# Sequence changes in a minibinder against a phasin protein

The target is a phasin protein from Burkholderiaceae.

Target sequence: METLNHMSRLVTANTKTIGMLGARAMVLGKFFDAALPQLTTLQRGEVIRSFRHGIEDAMSLMDDVALSAEYHSALLQITNSILAALGQESAARQ

Starting binder sequence: MTDDELEDLLDEAIARNIRHNVNHLRIDVRVTGDPQVADYLAQHEELQRDLAASMARRAARRA

Modelled complex:
């Protein structure tokens, strides 16, 4: 009885949390897609340095917390994807 | 398997998922300071406390 109540509450909380995080990811992704082609080569370099620094700072805040392998894998994959997009020369200037 | 043993197994699985969520959300709050994330964190922490109390009551009955 109590176990079913706790499981129901967990499923509800997970649903709400996944929805919130999913919406945040979608909105930020759309902002990134809109901003990327507007950056000059110099601005891309500045963003790369600032982004790397921000990720390093965030990772230093994780040292005392047990996070899943899935979390760490996603962090690395998304970080590298963003860095690759910023380093791409497809938006050539004369 | 007794009902108590089944409930223990399920509660342990629930506790593992809650701990994962709390850890993830705590980092998010530390990095972003987002009050909406802090609200979801508090909801998971409340559930974590309620579950721990329930598990302790069941363990005490068996002792």
């Amino acid at each position: 009885m109590e176990t079913l109540n706790h499981m129901s509450r967990l499923v509800t909380a997970n649903t709400k949390t996944i929805g919130m995080l999913g919406a945040r990811a979608m909105v930020l992704g759309k902002f990134f897609d809109a901003a990327l082609p507007q950056l000059t080569t110099l601005q891309r370099g500045e963003v790369i340095r600032s982004f790397r620094h921000g990720i390093e700072d965030a990772m230093s805040l994780m040292d005392d917390v047990a996070l899943s392998a899935e979390y760490h894998s996603a962090l690395l994959q998304i970080t590298n994807s963003i860095l690759a997009a910023l380093g791409q020369e497809s938006a050539a200037r004369q | 398997m007794t009902d108590d043993e089944l409930e223990d197994l399920l509660d342990e699985a629930i506790a593992r998922n809650i701990r994962h969520n709390v850890n993830h959300l705590r980092i998010d709050v530390r990095v972003t300071g987002d009050p909406q994330v802090a609200d979801y964190l508090a909801q998971h922490e409340e559930l974590q406390r309620d579950l721990a109390a329930s598990m302790a009551r069941r363990a005490a009955r068996r002792a």

All structures and binding effects described here are computed predictions, with no experimental measurement behind them.

## Design 1: I27H

Here's what I27H is predicted to do to this binder: it leaves affinity about unchanged. In the binder's first helix, Ile27 rests against the target's Met62, Val65 and Leu67. Histidine keeps Met62 and Leu67, trades Val65 for Leu61 and Tyr71, and hydrogen bonds to that tyrosine. Nearby, binder His24 gains hydrogen bonds to target Ser68, while binder Arg30 loses one to the backbone of target Leu61. The gains and losses may simply cancel. The starting sequence remains the working design, the one that receives the next mutation.

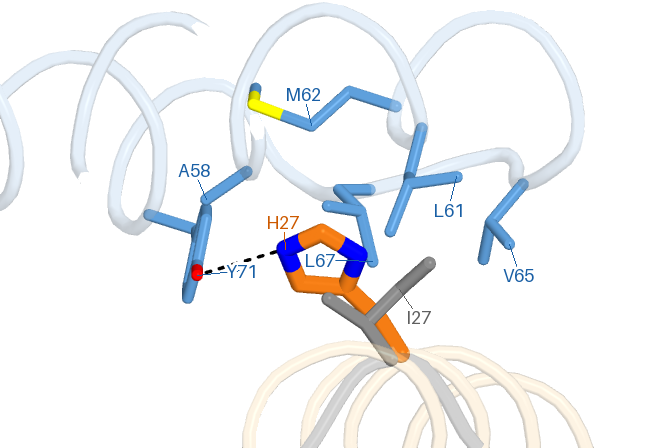
I27H, with the old side chain in gray, the new one in orange, and target residues Ala58, Leu61, Met62, Val65, Leu67 and Tyr71 in blue. These views use one predicted model apiece and draw its polar contacts as dashes; the description keeps to bonds found in a majority of the models.

## Design 2: H24V

H24V makes predicted binding much stronger. Histidine and valine at this first-helix position both lie against target Tyr71, so the contacts alone do not explain so large a gain. One possibility is that a small nonpolar side chain suits the spot better than a polar ring, which must shed water as it becomes buried. H24V enters the working design.

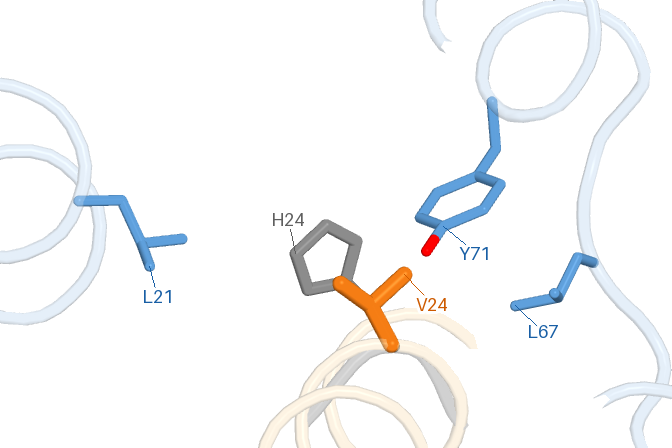
H24V beside target residues Leu21, Leu67 and Tyr71.

## Design 3: S54K

Following S54K, the binder is expected to hold the target less well than the working design does. Ser54, in the binder's second helix, hydrogen bonds to target Glu2. Lysine instead lies along target Glu2 and His6 and hydrogen bonds to Thr3. That threonine also gains a bond from binder Glu7 and loses its packing with binder Asp11. Although their charges are opposite, lysine forms no salt bridge with Glu2, and pinning down its long, flexible chain may cost more than the new contacts return. Ser54 stays.

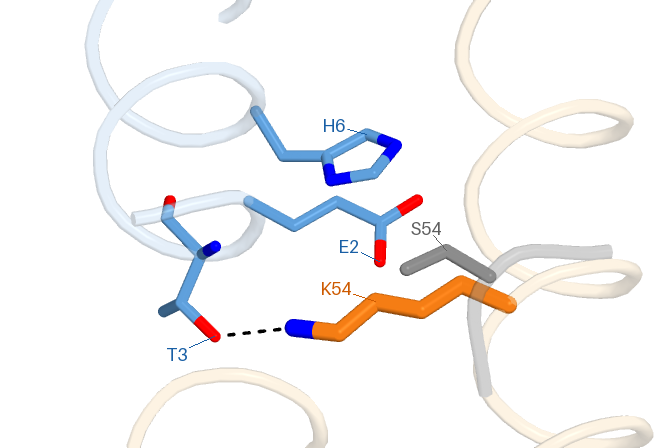
S54K with Glu2, Thr3 and His6 of the target.

## Design 4: H20K/N23Q

Here's what H20K/N23Q does in the model: it lowers affinity. Both positions are in the first helix. His20 only brushes target Ser68, and lysine finds no lasting partner. Asn23 touches target Val65 and hydrogen bonds to the backbone of Ala66; glutamine, one carbon longer, keeps only the Val65 contact. Binder Arg30 adds packing with target Leu61, and binder Asp34 pairs with target Arg24. The lost backbone bond is a plausible cause, but the two mutations cannot be judged separately. Neither is kept.

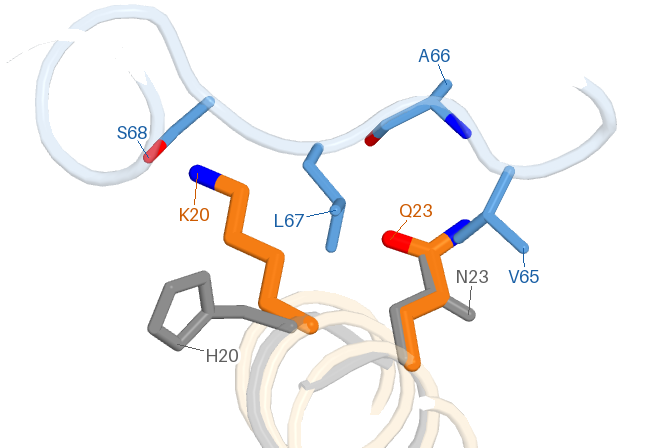
H20K/N23Q near target residues Val65, Ala66, Leu67 and Ser68.

## Design 5: D50H

D50H makes computed binding weaker. Asp50, in the second helix, forms a salt bridge with target Arg9. Histidine has no negative charge to offer and only grazes Arg9 and His6, while binder Leu47 also loses its contact with target His6. The result suggests that Arg9 favors an acidic partner, and the working design keeps Asp50.

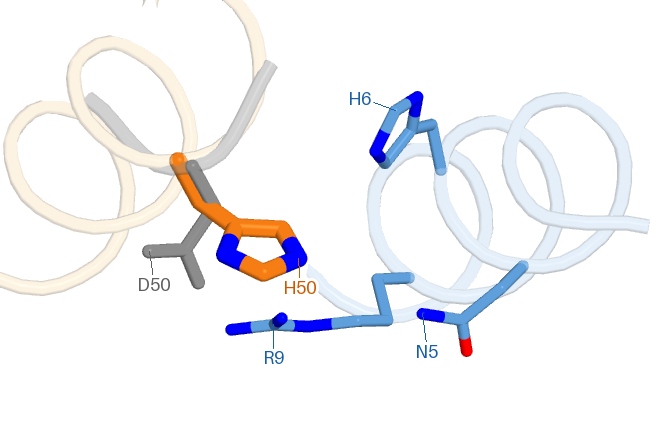
D50H alongside the target's Asn5, His6 and Arg9.

## Design 6: D11S

Following D11S, the target is predicted to be bound less tightly than by the working design. Asp11, in the first helix, both touches target Thr3 and hydrogen bonds to it. Serine is also capable of hydrogen bonding, but here it makes only faint contact, probably because it is too short to reach. Asp11 is retained.

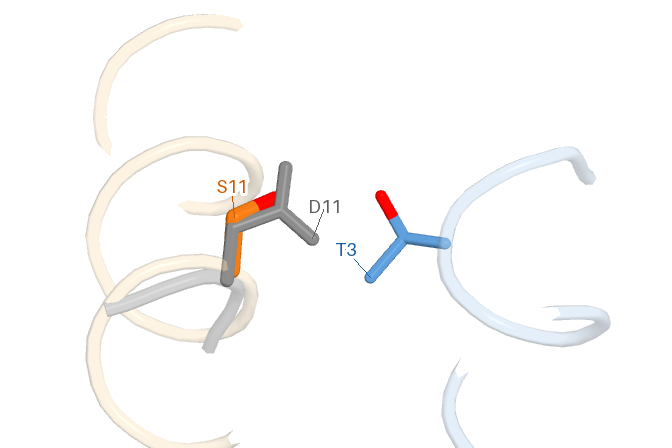
D11S next to target Thr3.

## Design 7: L25N

Here's what L25N does to predicted affinity: it lowers it. Leu25, in the first helix, sits against target Thr17, which the polar asparagine scarcely reaches. The neighbors adjust as well: binder His44 moves its hydrogen bond from target Thr17 to Asn14, and binder Tyr40 settles against Thr17. Elsewhere, binder Asp34 pairs with target Arg24 and binder Asp11 loses its packing with target Thr3. The likeliest costs are the missing nonpolar contact and the displaced His44 bond. Leu25 stays.

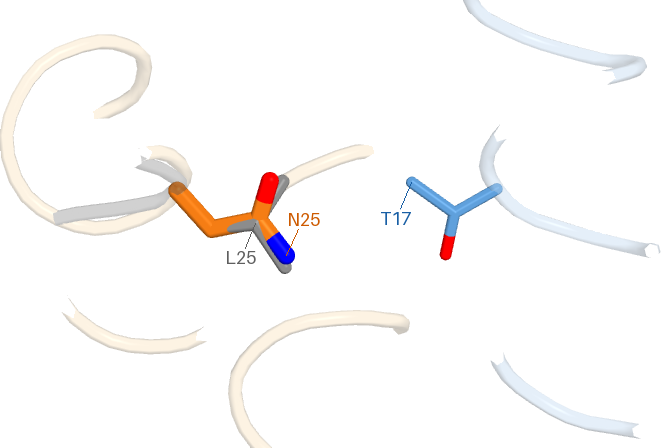
L25N opposite target Thr17.

## Design 8: I27V/D28E

I27V/D28E makes modelled binding essentially no different. In the first helix, the smaller Val27 still meets target Met62 and Val65 but gives up Leu67, while Glu28 preserves the salt bridge that Asp28 makes with target Arg24. Binder Asp34 also pairs with Arg24, and binder Tyr40 meets target Thr17. Both mutations conserve side-chain chemistry, which may be why the pair is tolerated. The working design is unchanged.

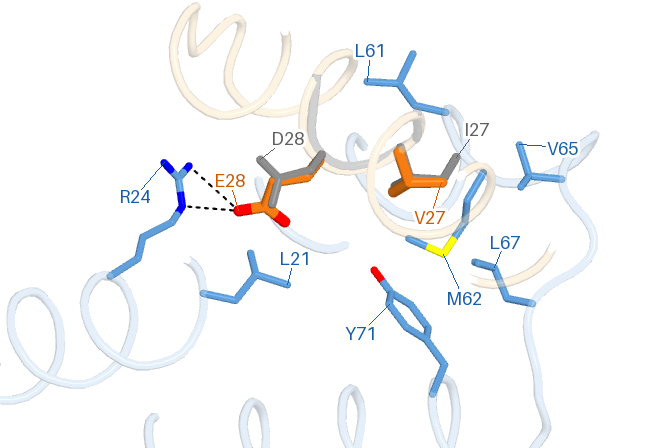
I27V/D28E among target residues including Arg24, Met62, Val65 and Leu67.

## Design 9: Y40A/Q43E

Following Y40A/Q43E, the binder is expected to hold the target better than the working design does. In the second helix, Tyr40 leans on target Lys16 and Met20, whereas alanine only skims Thr17 and Met20. Gln43 hardly reaches target Lys16, but glutamate forms a salt bridge with it and rests against Ala13. Asp34, in the binder's loop, gains a salt bridge with target Arg24, although that also appears in designs that bring no improvement.

Removing the bulky ring might let the helix settle, or free Lys16 to meet the new acid. Because the mutations arrive together, neither can take the credit alone. Both join H24V in the working design.

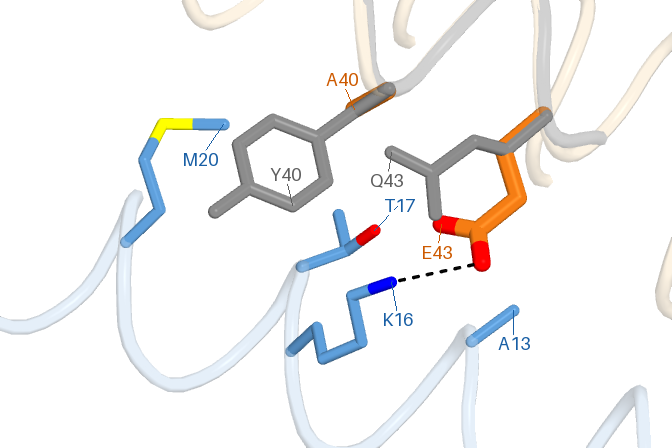
Y40A/Q43E with target residues Ala13, Lys16, Thr17 and Met20.

## Design 10: N21T/V37W

Here's what N21T/V37W is computed to do: it lowers affinity sharply. Asn21, in the first helix, hydrogen bonds to target Asn14, and threonine leaves only a glancing contact. In the second helix, Val37 touches target Met20, and tryptophan extends to Leu21 as well.

The effects spread. Binder Ile18 loses target Leu10, binder Asp34 loses target Arg24, and binder His44 switches its bond from target Thr17 to Asn14, though binder Val31 gains target Leu61. The missing Asn21 bond, a large ring unsettling the fit, or both could be responsible. The pair is dropped.

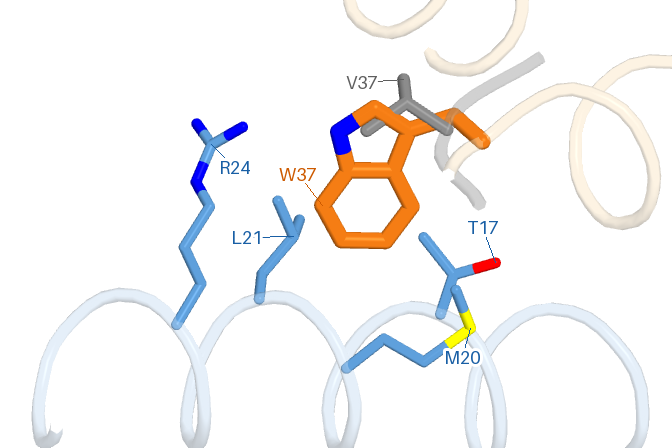
V37W with the target's Thr17, Met20, Leu21 and Arg24.

## Design 11: I14M

I14M makes predicted binding stronger. Ile14, in the first helix, nestles against target His6, Met7 and Leu10, and methionine has the same partners. The only other change is that binder Asp11 loses its packing with target Thr3 while keeping the hydrogen bond. These contacts do not account for the gain, though an unbranched, flexible side chain may follow this surface more closely. I14M is carried forward.

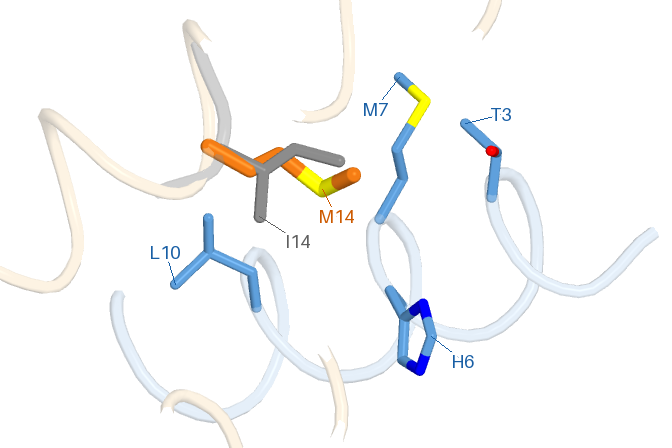
I14M amid target residues Thr3, His6, Met7 and Leu10.

## Design 12: R57N

Following R57N, the target is expected to be bound about as well as by the working design. Arg57, late in the second helix, forms a salt bridge with target Glu2, while asparagine makes no consistent contact. A charge pair at the edge of an interface often contributes little because water competes for both partners, and that may apply here. Arg57 remains.

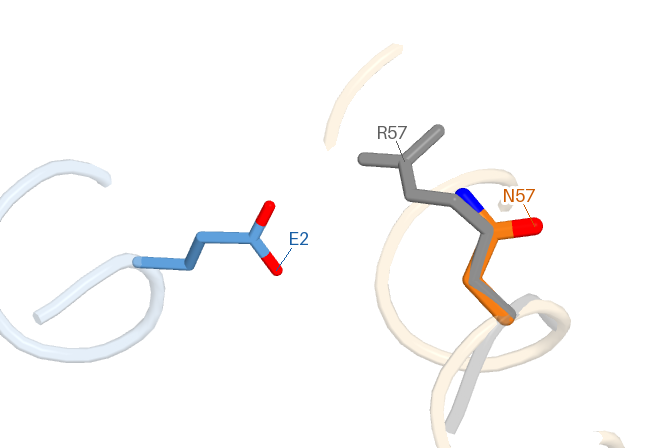
R57N near target Glu2.

## Design 13: H20N/E43Q

Here's what H20N/E43Q does to modelled affinity: it keeps it roughly level. In the first helix, Asn20 brushes target Ser68 just as lightly as His20 does. In the second, restoring Gln43 preserves the contact with target Ala13 but removes the salt bridge to Lys16. This hints that the bridge is dispensable once Ala40 is present, although H20N could be masking a loss. Neither mutation is adopted.

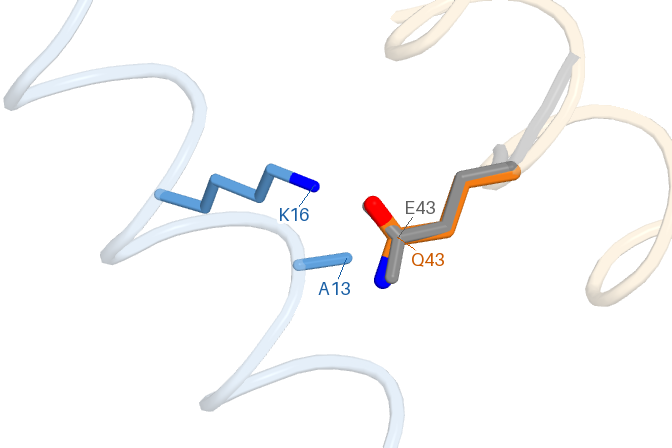
E43Q beside the target's Ala13 and Lys16.

## Design 14: Q36D

Q36D makes little difference to predicted binding. In the working design, Gln36 lies near the start of the second helix and only grazes target Met20, and aspartate does the same. With so little contact, the shorter chain and added charge presumably have little to act on. Gln36 stays.

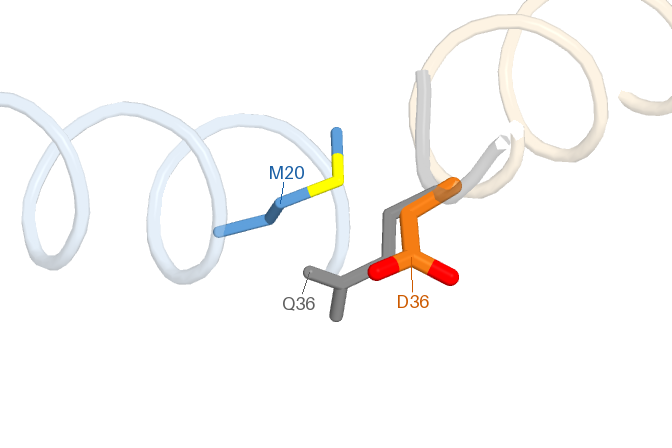
Q36D next to target Met20.

## Design 15: L47I/D50E

Following L47I/D50E, computed binding is about as good as the working design's. Leu47, in the second helix, spans target His6, Arg9 and Leu10, while isoleucine retains only Arg9. New packing of binder Leu10 with target Met7, and of binder His44 with target Asn14, may compensate. Glu50 keeps the salt bridge to target Arg9 that D50H breaks, which fits the idea that charge matters more than length at this position. The pair is not carried forward.

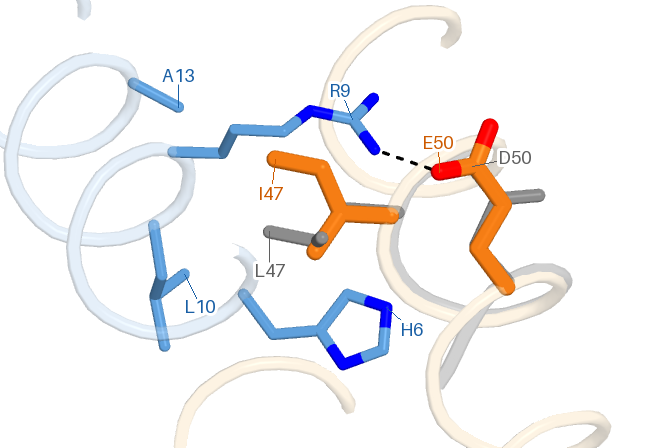
L47I/D50E with target residues His6, Arg9, Leu10 and Ala13.

## Design 16: D11N

Here's what D11N is predicted to do: it leaves affinity about where it is. Asparagine has nearly the shape of aspartate without the charge, and it keeps the hydrogen bond from the first helix to target Thr3. Read alongside D11S, this suggests that position 11 needs enough reach to make that bond, while the charge is optional. The working design retains Asp11.

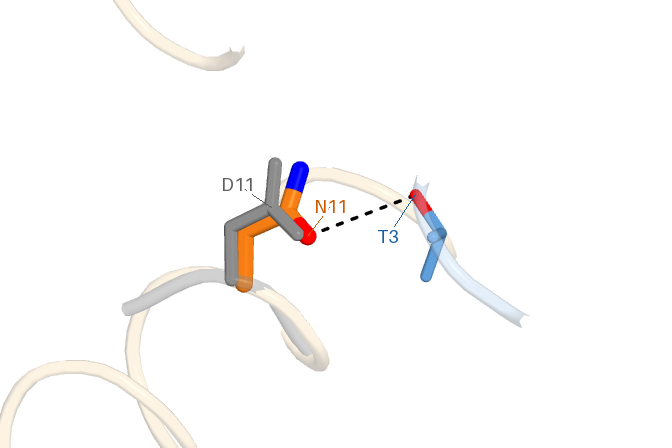
D11N facing target Thr3.

## The final design: I14M/H24V/Y40A/Q43E

The best design overall is design 11, which carries I14M/H24V/Y40A/Q43E. It is predicted to bind far better than the starting sequence, and its interface is modelled with confidence.

Final binder sequence: MTDDELEDLLDEAMARNIRHNVNVLRIDVRVTGDPQVADALAEHEELQRDLAASMARRAARRA

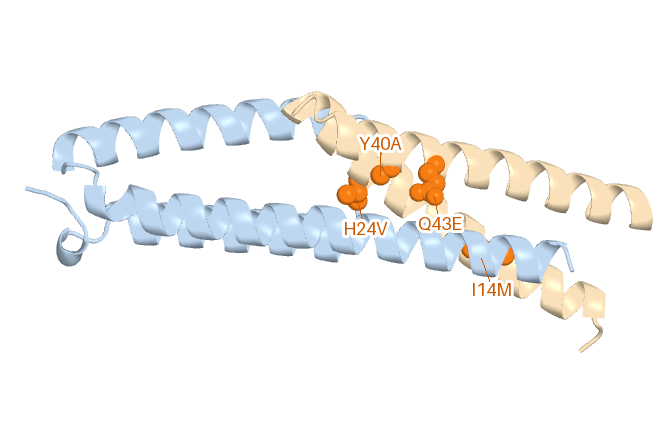
The whole final complex, with the target in pale blue, the binder in pale orange, and the side chains changed by I14M/H24V/Y40A/Q43E as orange spheres.

## What this target wants from a binder

The predictions favor nonpolar side chains along the binder's first helix: methionine at 14 against target His6, Met7 and Leu10, valine at 24 against Tyr71, and leucine at 25 against Thr17. In the second helix, they favor Ala40 and Glu43 as a pair, though the charge at 43 may be unnecessary.

Polar contacts appear to depend on reach and charge. The favored arrangement has aspartate or asparagine at 11 for target Thr3, an acid at 50 for target Arg9, and serine at 54 for target Glu2. The hydrogen bonds from binder Asn21, Asn23 and His44 to target Asn14, Ala66 and Thr17, respectively, also look worth preserving, although none is tested in isolation. Binder positions 27, 36 and 57 tolerate the replacements tried.

The predictions argue against serine at 11, asparagine at 25, histidine at 50 and lysine at 54, and against the pairs H20K/N23Q and, above all, N21T/V37W.